Substitutions in a minibinder against a DUF3168 protein

The starting design is a three-helix minibinder of 63 residues, set against a DUF3168 domain-containing protein from Celeribacter. All structures and binding outcomes here are computed, not measured.

Target sequence: MMEAFLGLLLATSDLTALVGNRITWRVQPPGQTARPYVNLQVVGGLRGYSLDGPRRWKTVRVQVDVWASGGGVEAKAVWEAIEDCLSGFSGEVSGVEFSMIRLEGERSRSDRGEDGMPVAGYSGDFSFRWRTVA

Starting binder sequence: DDEAAEFAAQFESDEGYIYFMQKKIKRSRERLASGLLDDPEAREIQEQMLANYKRQLDEFLSQ

The two are predicted to dock like this:
């Protein structure tokens, strides 16, 4: 699921025009300070002991965080591209079938980067079910 | 089916959902036509996304 979810974002050319390939699961590469960037993390779903076998639906919640410099215009542009890509998508991509992806909430954020500089961000949780189709 | 109908029910009208899905299709076509999807894998994923949006809308209209 994680590779296929990332693939949806990397195939969205208006998003990658802004962030390049700086879309990562949870771990930032050491020394990566470039903005804008996107972090992804699984924050909810069924535990791995589900009775469902392969090709059975699994429920997941993914938090998506956008961080950009400046007054928030860039962060909003990145966020809008992400929402346009994910919200309302269902179907098969890269051997994974996604149920209807829903944005469960959206919040703007302000924080300090690792370098102490102000950053503007957006965060939201996307919920969906998924299964492998192979 | 039930999930798609549940998602569509969040819209004020069927026309609102149809417009939302048509916008998804239009944006996906624009990405494919843009010349910015040089990576074959990324292009294939966007083609799969477009096909999925079209199927989802067609299924809704067949209700």

On binder helix 1, Glu3 and Glu6 form salt bridges with target Arg129 and Arg102 respectively, while Phe7 rests against target Gly88, Met100 and Arg102. Helix 2 turns Lys24, Arg27 and Arg31 toward an acidic patch around target Asp84 and Asp14, and the following loop lays Leu36 and Leu37 on target Ser13. On helix 3, Ile45, Met49 and Tyr53 cover a nonpolar surface that includes target Leu8, Ala11, Phe89 and Val93. Each new design is made from, and compared with, the best so far, called the incumbent.

The first design changes phenylalanine 20 to histidine, arginine 31 to tryptophan and arginine 55 to glutamate. Binding is expected to decrease sharply. Binder Phe20 and Arg55 only graze the target, whereas Arg31 lies against target Thr12 and pairs with Asp14 and Asp84. A bulky, uncharged ring may suit that polar site poorly, but the variant cannot be placed reliably, and no single substitution can be blamed. The starting design remains the incumbent.

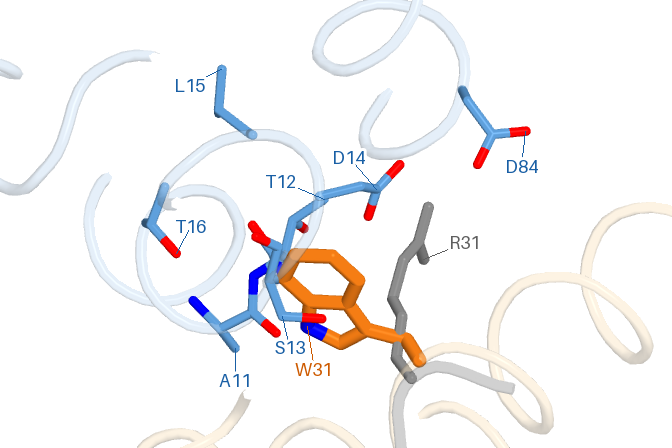
Arginine 31 to tryptophan, overlaid on the earlier pose near target Thr12, Asp14 and Asp84, with the old side chain gray, the new one orange and target residues blue. Each close-up shows one of several predicted models, with close polar atoms joined by dashes; the description keeps to bonds found in a majority of the models.

Changing alanine 42 to leucine gives what looks, in the model, like a better binder. Near the start of binder helix 3, alanine reaches only target Ala11, while leucine also reaches Leu10. The longer side chain probably buries more nonpolar surface. This design becomes the incumbent.

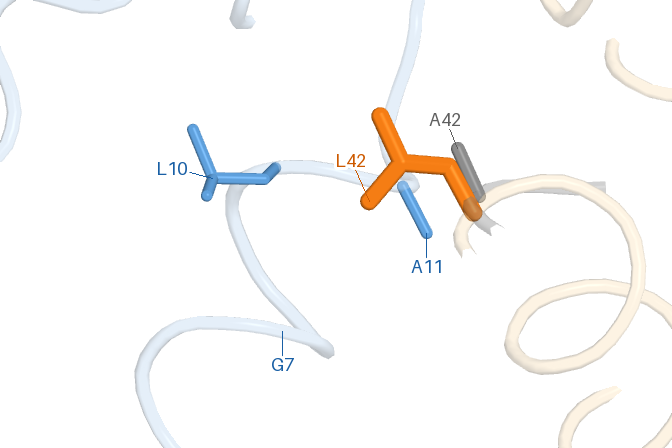
Alanine 42 to leucine, beside target Gly7, Leu10 and Ala11.

The aspartate 1 to glutamate variant is predicted to be a worse binder than the incumbent. Neither residue at the binder's amino terminus makes a lasting contact with the target, so the contacts do not explain the result. Asp1 stays.

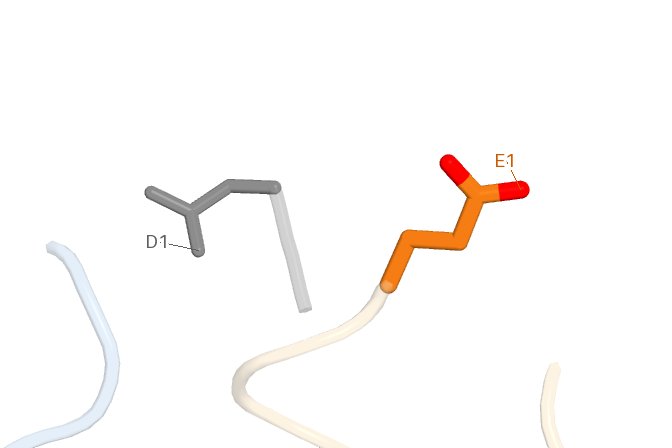
Aspartate 1 to glutamate, with the old binder overlaid on the new pose and no target residue near enough to draw.

With the substitution of glutamine 46 to leucine, binding is expected to decrease. The glutamine, on helix 3, hydrogen bonds to the backbone of target Ala11, which leucine can only brush. Nearby, binder Leu42 loses target Ala11 and binder Leu37 loses target Ser13; farther off, binder Glu3 loses its bond to target Ser99. The amide may help seat the binder, and it is retained.

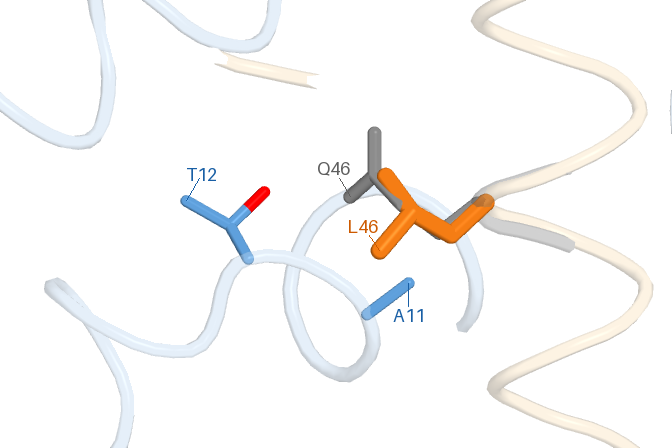
Glutamine 46 to leucine, beside target Ala11 and Thr12.

A design combining arginine 31 to leucine, leucine 42 to alanine and glutamate 47 to arginine looks like a far worse binder in the prediction. Binder Leu31 cannot pair with target Asp14 or Asp84, binder Ala42 gives up target Leu10, and position 47 stays out of contact. Binder Arg27 also switches from target Asp84 to Asp14, and the loop leucines leave target Ser13. The changes at 31 and 42 are the likelier causes, though this design does not separate them. None is kept.

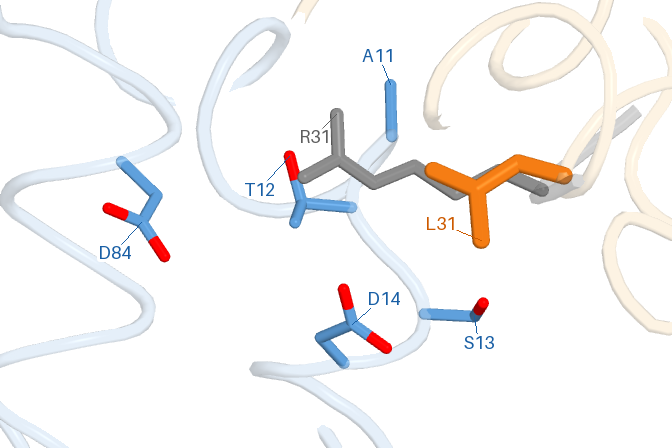
Arginine 31 to leucine, near target Ser13, Asp14 and Asp84.

The arginine 27 to lysine variant is computed to be about as good a binder as the incumbent. Lysine loses the arginine's packing against target Asp84 but preserves the salt bridge, suggesting that charge matters more here than shape. The incumbent stands.

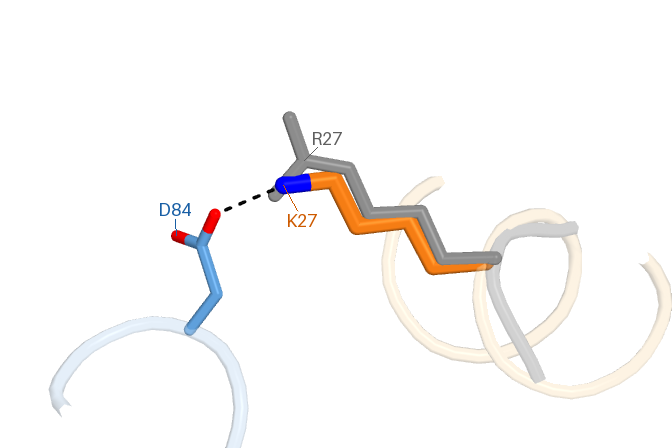
Arginine 27 to lysine, beside target Asp84.

Once glutamate 3 to arginine, phenylalanine 20 to aspartate and arginine 31 to lysine are combined, binding is expected to fall steeply. Binder Arg3 finds hydrogen bonds to target Ser127, but it puts a positive charge beside target Arg129, where the glutamate had a salt bridge. Binder Asp20 loses the phenylalanine's contact with target Gly88, and binder Lys31 pairs with target Asp14 but no longer Asp84. A new salt bridge from binder Lys24 to target Asp84 does not rescue the design. Charge repulsion at position 3 is a plausible contributor, though not an isolated one, and all three substitutions are dropped.

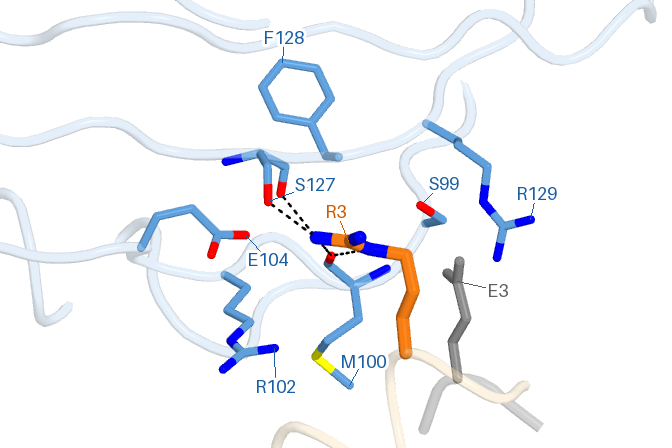
Glutamate 3 to arginine, among target Ser99, Met100, Arg102, Ser127 and Arg129.

In the model, the arginine 31 to serine variant looks like neither a better nor a worse binder than the incumbent. The arginine's salt bridges give way to hydrogen bonds with the side chain and backbone of target Ser13. Binder Arg27 moves from target Asp84 to Asp14, and binder Leu37 loses target Ser13. The salt bridges at position 31 thus seem dispensable, perhaps because the new polar contacts compensate. Arg31 remains.

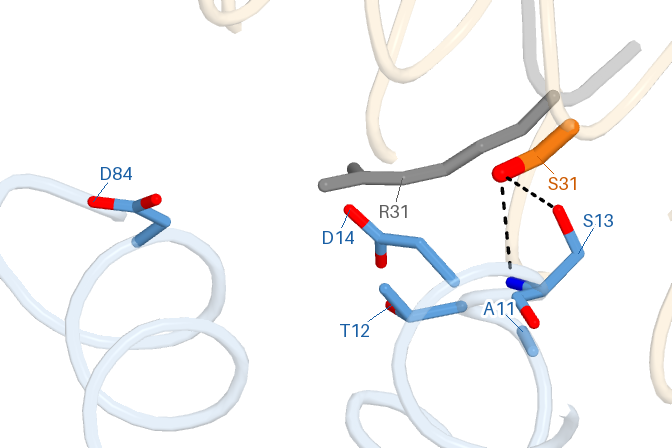
Arginine 31 to serine, near target Ser13, Asp14 and Asp84.

The lysine 24 to tyrosine variant is predicted to be a far worse binder. From helix 2, the lysine hydrogen bonds to the backbone of target Asp84 and Ser87 and lies against Gly88. Its slender chain and charged tip seem well matched to the carbonyl oxygens exposed where a target helix ends, a spot a rigid ring may not fit. The variant has no dependable placement on the target, so its own contacts are unknown. Lys24 is kept.

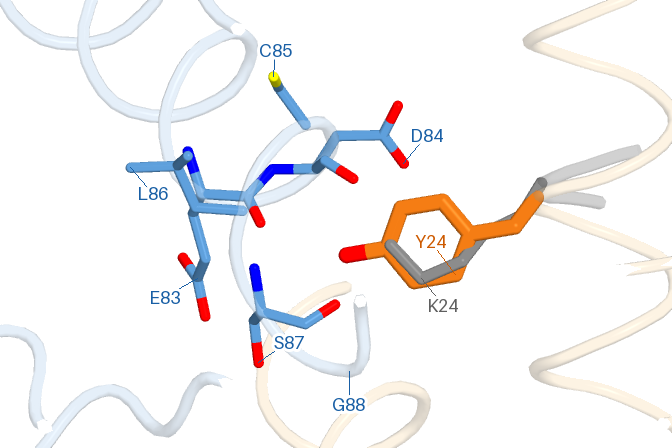
Lysine 24 to tyrosine, overlaid on the earlier pose near target Asp84, Ser87 and Gly88.

With alanine 4 to isoleucine, arginine 27 to lysine and arginine 31 to alanine together, binding is expected to stay about level. Position 4 only skims target Met100 with either side chain, and binder Lys27 keeps the salt bridge to target Asp84. Binder Ala31 gives up both of the arginine's salt bridges, and binder Leu36 leaves target Ser13. A small residue again seems tolerable at 31, although a gain from one substitution could be masking a loss from another. The incumbent is unchanged.

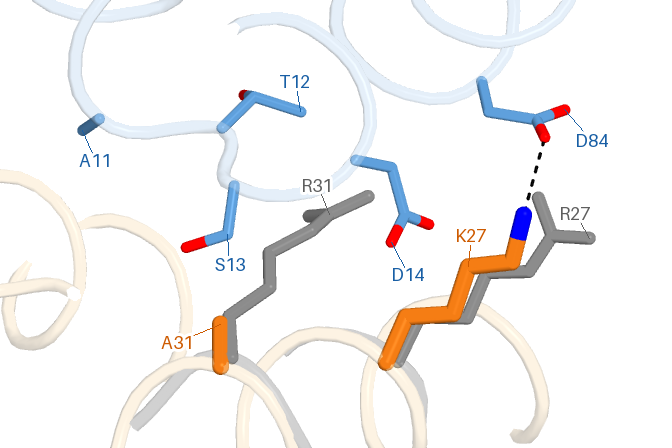
Arginine 31 to alanine and arginine 27 to lysine, near target Ser13, Asp14 and Asp84.

The glutamine 56 to glutamate variant looks like neither a stronger nor a weaker binder in the prediction. Late in helix 3, the glutamine hydrogen bonds to the backbone of target Gly88 and Ser90 and to the Ser90 side chain. Glutamate loses these bonds and rests against target Met100, while binder Arg27 gains a salt bridge to target Asp14. Either the amide's bonds contribute little or the new contacts offset their loss. The substitution is not adopted.

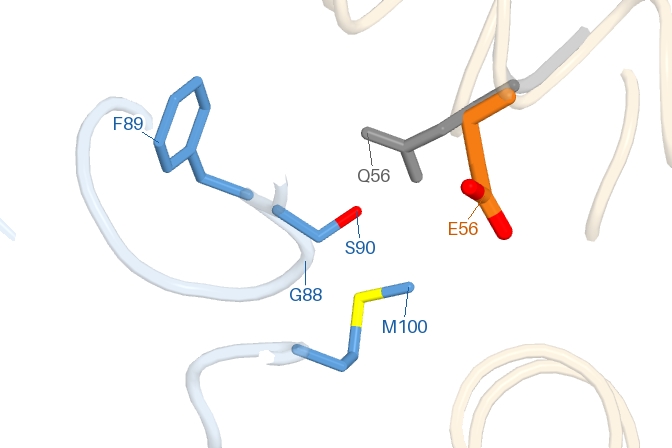
Glutamine 56 to glutamate, beside target Gly88, Phe89, Ser90 and Met100.

The phenylalanine 7 to tryptophan variant is modelled as about as good a binder as the incumbent. The larger ring on helix 1 keeps target Gly88 and Met100 and adds Ser87 and Arg102. Meanwhile, binder Glu3 loses a hydrogen bond to target Arg102, and binder Gln56 loses one to target Gly88. The site appears to accept either aromatic ring, with the extra packing perhaps balanced by the lost bonds. Phe7 stays.

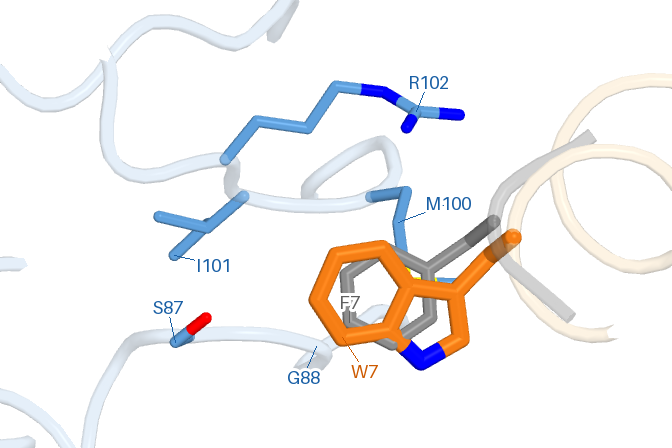
Phenylalanine 7 to tryptophan, near target Ser87, Gly88, Met100 and Arg102.

When alanine 4 to leucine, phenylalanine 7 to leucine and isoleucine 45 to glutamate are made together, binding is expected to decrease greatly. In the incumbent, Ala4 hardly meets target Met100, Phe7 covers target Gly88 and Met100, and Ile45 nestles among target Gly7, Leu8, Ala11 and Val93. Burying a carboxylate in that last, nonpolar site would be costly, which makes position 45 the leading suspect. However, the variant's position on the target is uncertain, and the three effects cannot be separated. The design is set aside.

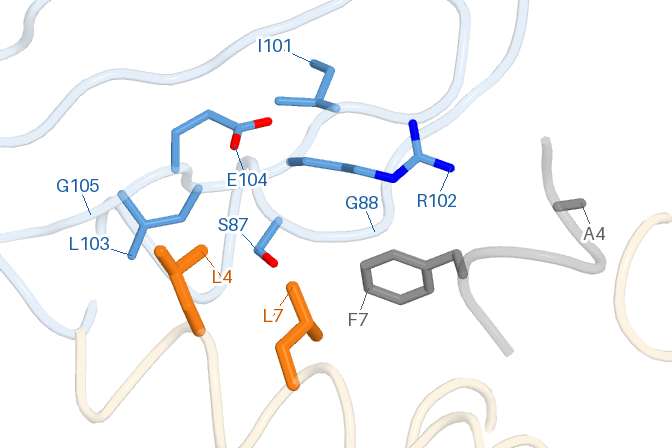
Phenylalanine 7 to leucine and alanine 4 to leucine, overlaid on the earlier pose near target Ser87, Gly88, Ile101 and Arg102.

Changing arginine 55 to leucine gives a binder that looks neither better nor worse in the model. The arginine, on helix 3, makes only glancing contact with target Ser90 and Gly91, and leucine makes none that lasts. Binder Glu3 loses its backbone hydrogen bond to target Arg102 at no evident cost. Position 55 seems to lie at the rim of the interface, and the incumbent holds.

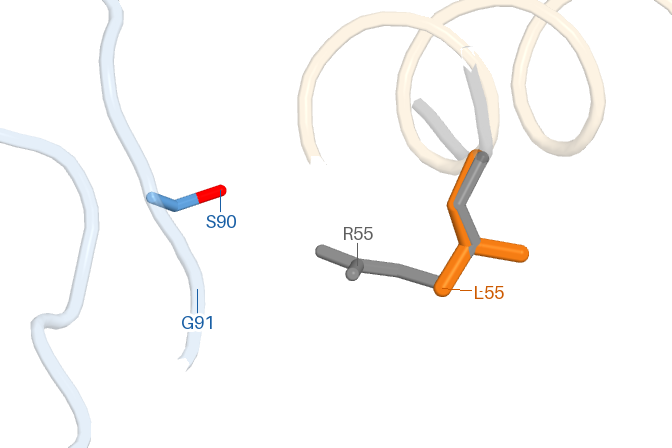
Arginine 55 to leucine, near target Ser90 and Gly91.

The arginine 55 to glutamate variant is predicted to be about as good a binder as the incumbent. Glutamate does not settle against the target, and binder Gln56 loses its bond to the backbone of target Ser90. Since reversing this charge is tolerated, the large loss in the first design more likely came from position 20 or 31. Arg55 is retained.

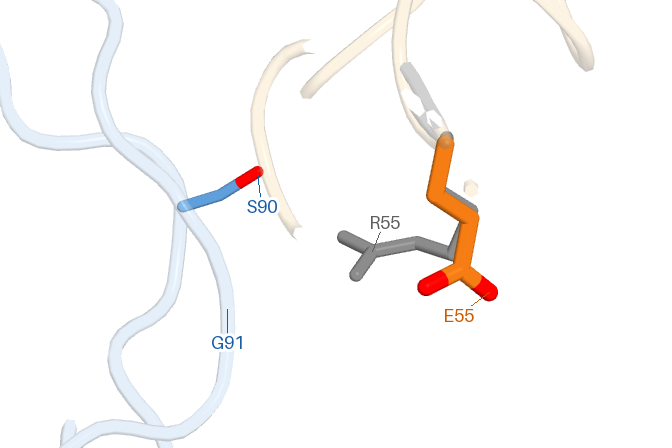
Arginine 55 to glutamate, near target Ser90 and Gly91.

With the substitution of alanine 4 to isoleucine, binding is expected to increase. Isoleucine, like alanine, only brushes target Met100, so its own contacts do not explain the gain. Its neighbor Glu3 trades hydrogen bonds with target Ser99 and Arg102 for packing against Ser99 and Met100, and binder Arg55 gains a hydrogen bond to target Ser90. The larger side chain may subtly reseat helix 1. This design becomes the incumbent, and it suggests that Lys27 and Ala31 together carried some cost when they accompanied Ile4 earlier.

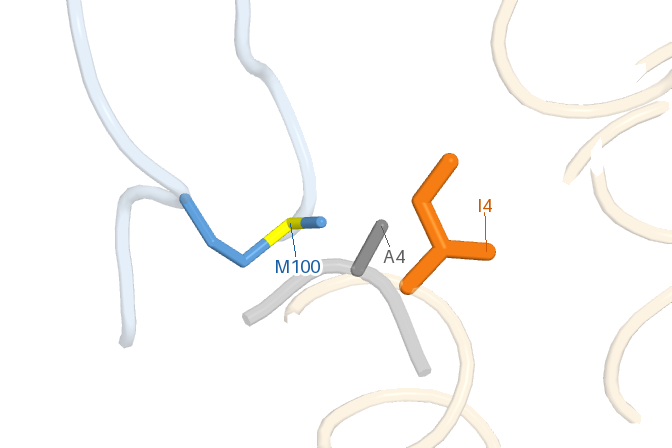
Alanine 4 to isoleucine, near target Met100.

A design combining lysine 23 to arginine, glutamine 48 to glutamate and glutamine 56 to isoleucine looks like a better binder in the prediction. On helix 2, Arg23 forms a salt bridge with target Asp84, where the lysine had no persistent partner. Binder Glu48 keeps the glutamine's contacts with target Val93 and the Ser94 backbone. Binder Ile56 exchanges hydrogen bonds for packing against target Phe89 and Ser90, while binder Ile45 loses target Leu8. The new salt bridge and the added nonpolar contact are both plausible sources of the gain, but neither is tested alone. All three substitutions pass into the new incumbent.

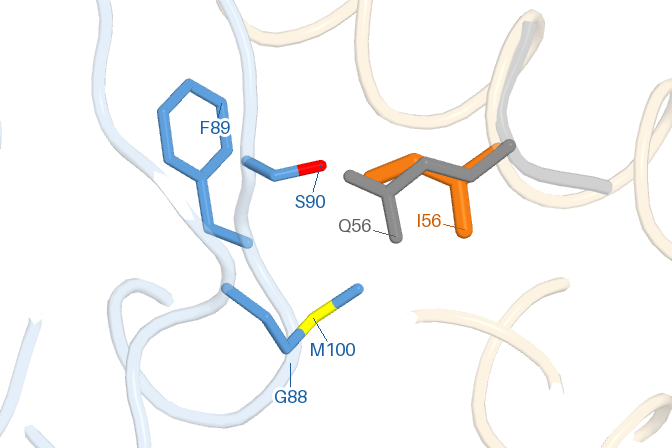
Glutamine 56 to isoleucine, beside target Gly88, Phe89, Ser90 and Met100.

The arginine 31 to leucine variant is computed to be a far worse binder than the incumbent. Leucine rests on target Ser13 but gives up target Thr12 and the salt bridges to Asp14 and Asp84, and binder Arg27 loses its packing against target Asp84. Lost charge cannot be the whole explanation, because serine was tolerated here. More likely, a bulky nonpolar group shields the polar patch from water while offering it no partner. Arg31 stays.

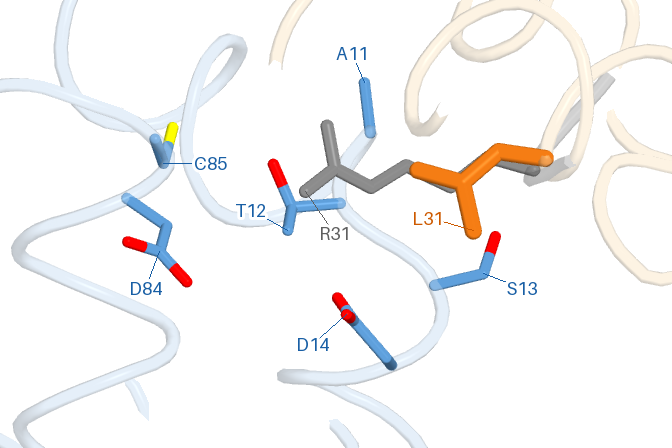
Arginine 31 to leucine, near target Thr12, Ser13, Asp14 and Asp84.

After the change of glutamate 47 to arginine, binding is expected to stay about level. Neither side chain at this helix 3 position engages the target in a lasting way, which probably explains why its charge matters so little. The incumbent keeps Glu47.

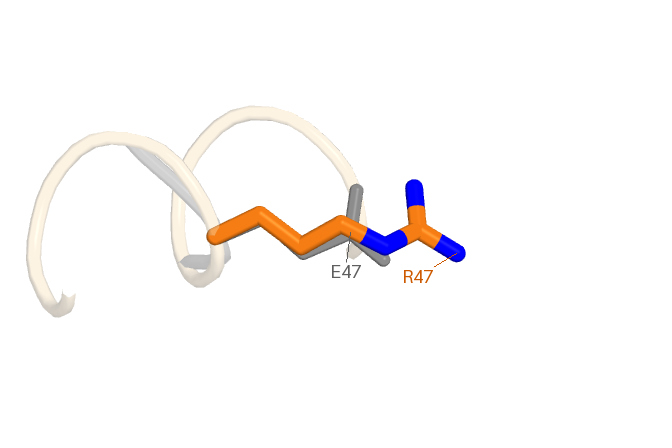
Glutamate 47 to arginine, with no target residue near enough to draw.

The best design overall carries alanine 4 to isoleucine, lysine 23 to arginine, alanine 42 to leucine, glutamine 48 to glutamate and glutamine 56 to isoleucine. It is predicted to bind far better than the starting design, and its interface is modelled with confidence.

Final binder sequence: DDEIAEFAAQFESDEGYIYFMQRKIKRSRERLASGLLDDPELREIQEEMLANYKRILDEFLSQ

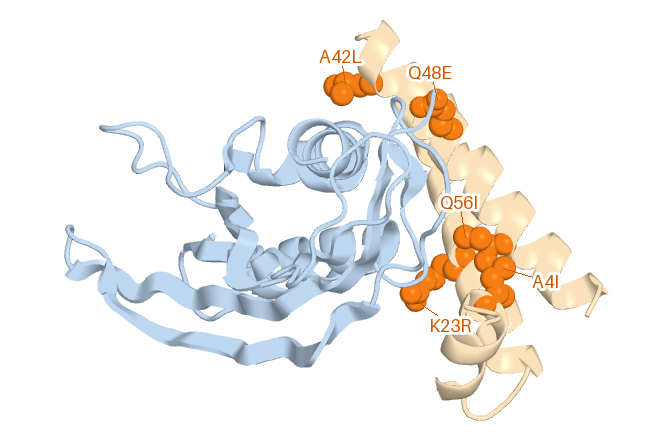
The whole final complex, with the target pale blue, the binder pale orange and the side chains that differ from the start shown as orange spheres.

The predictions favor a binder whose third helix covers the target's nonpolar surface with nonpolar side chains: Leu42 on target Leu10 and Ala11, Ile45 near target Val93, and Met49, Tyr53 and Ile56 around target Phe89. Among these, they favor keeping binder Gln46 for its hydrogen bond to the target backbone. On helix 2, they favor lysine at 24 for the backbone of target Asp84 and Ser87, with positive side chains at 23, 27 and 31 facing the acidic patch, although serine also serves at 31. On helix 1, the favored design has glutamates at 3 and 6 opposite target Arg129 and Arg102, isoleucine at 4 and an aromatic ring at 7. Binder positions 47 and 55 tolerate either charge.

The predictions disfavor leucine at 31 or 46, tyrosine at 24 and, for no evident reason, glutamate at 1. On the weaker evidence of combined substitutions, they also argue against tryptophan at 31, a positive charge at 3 and a negative charge at 45.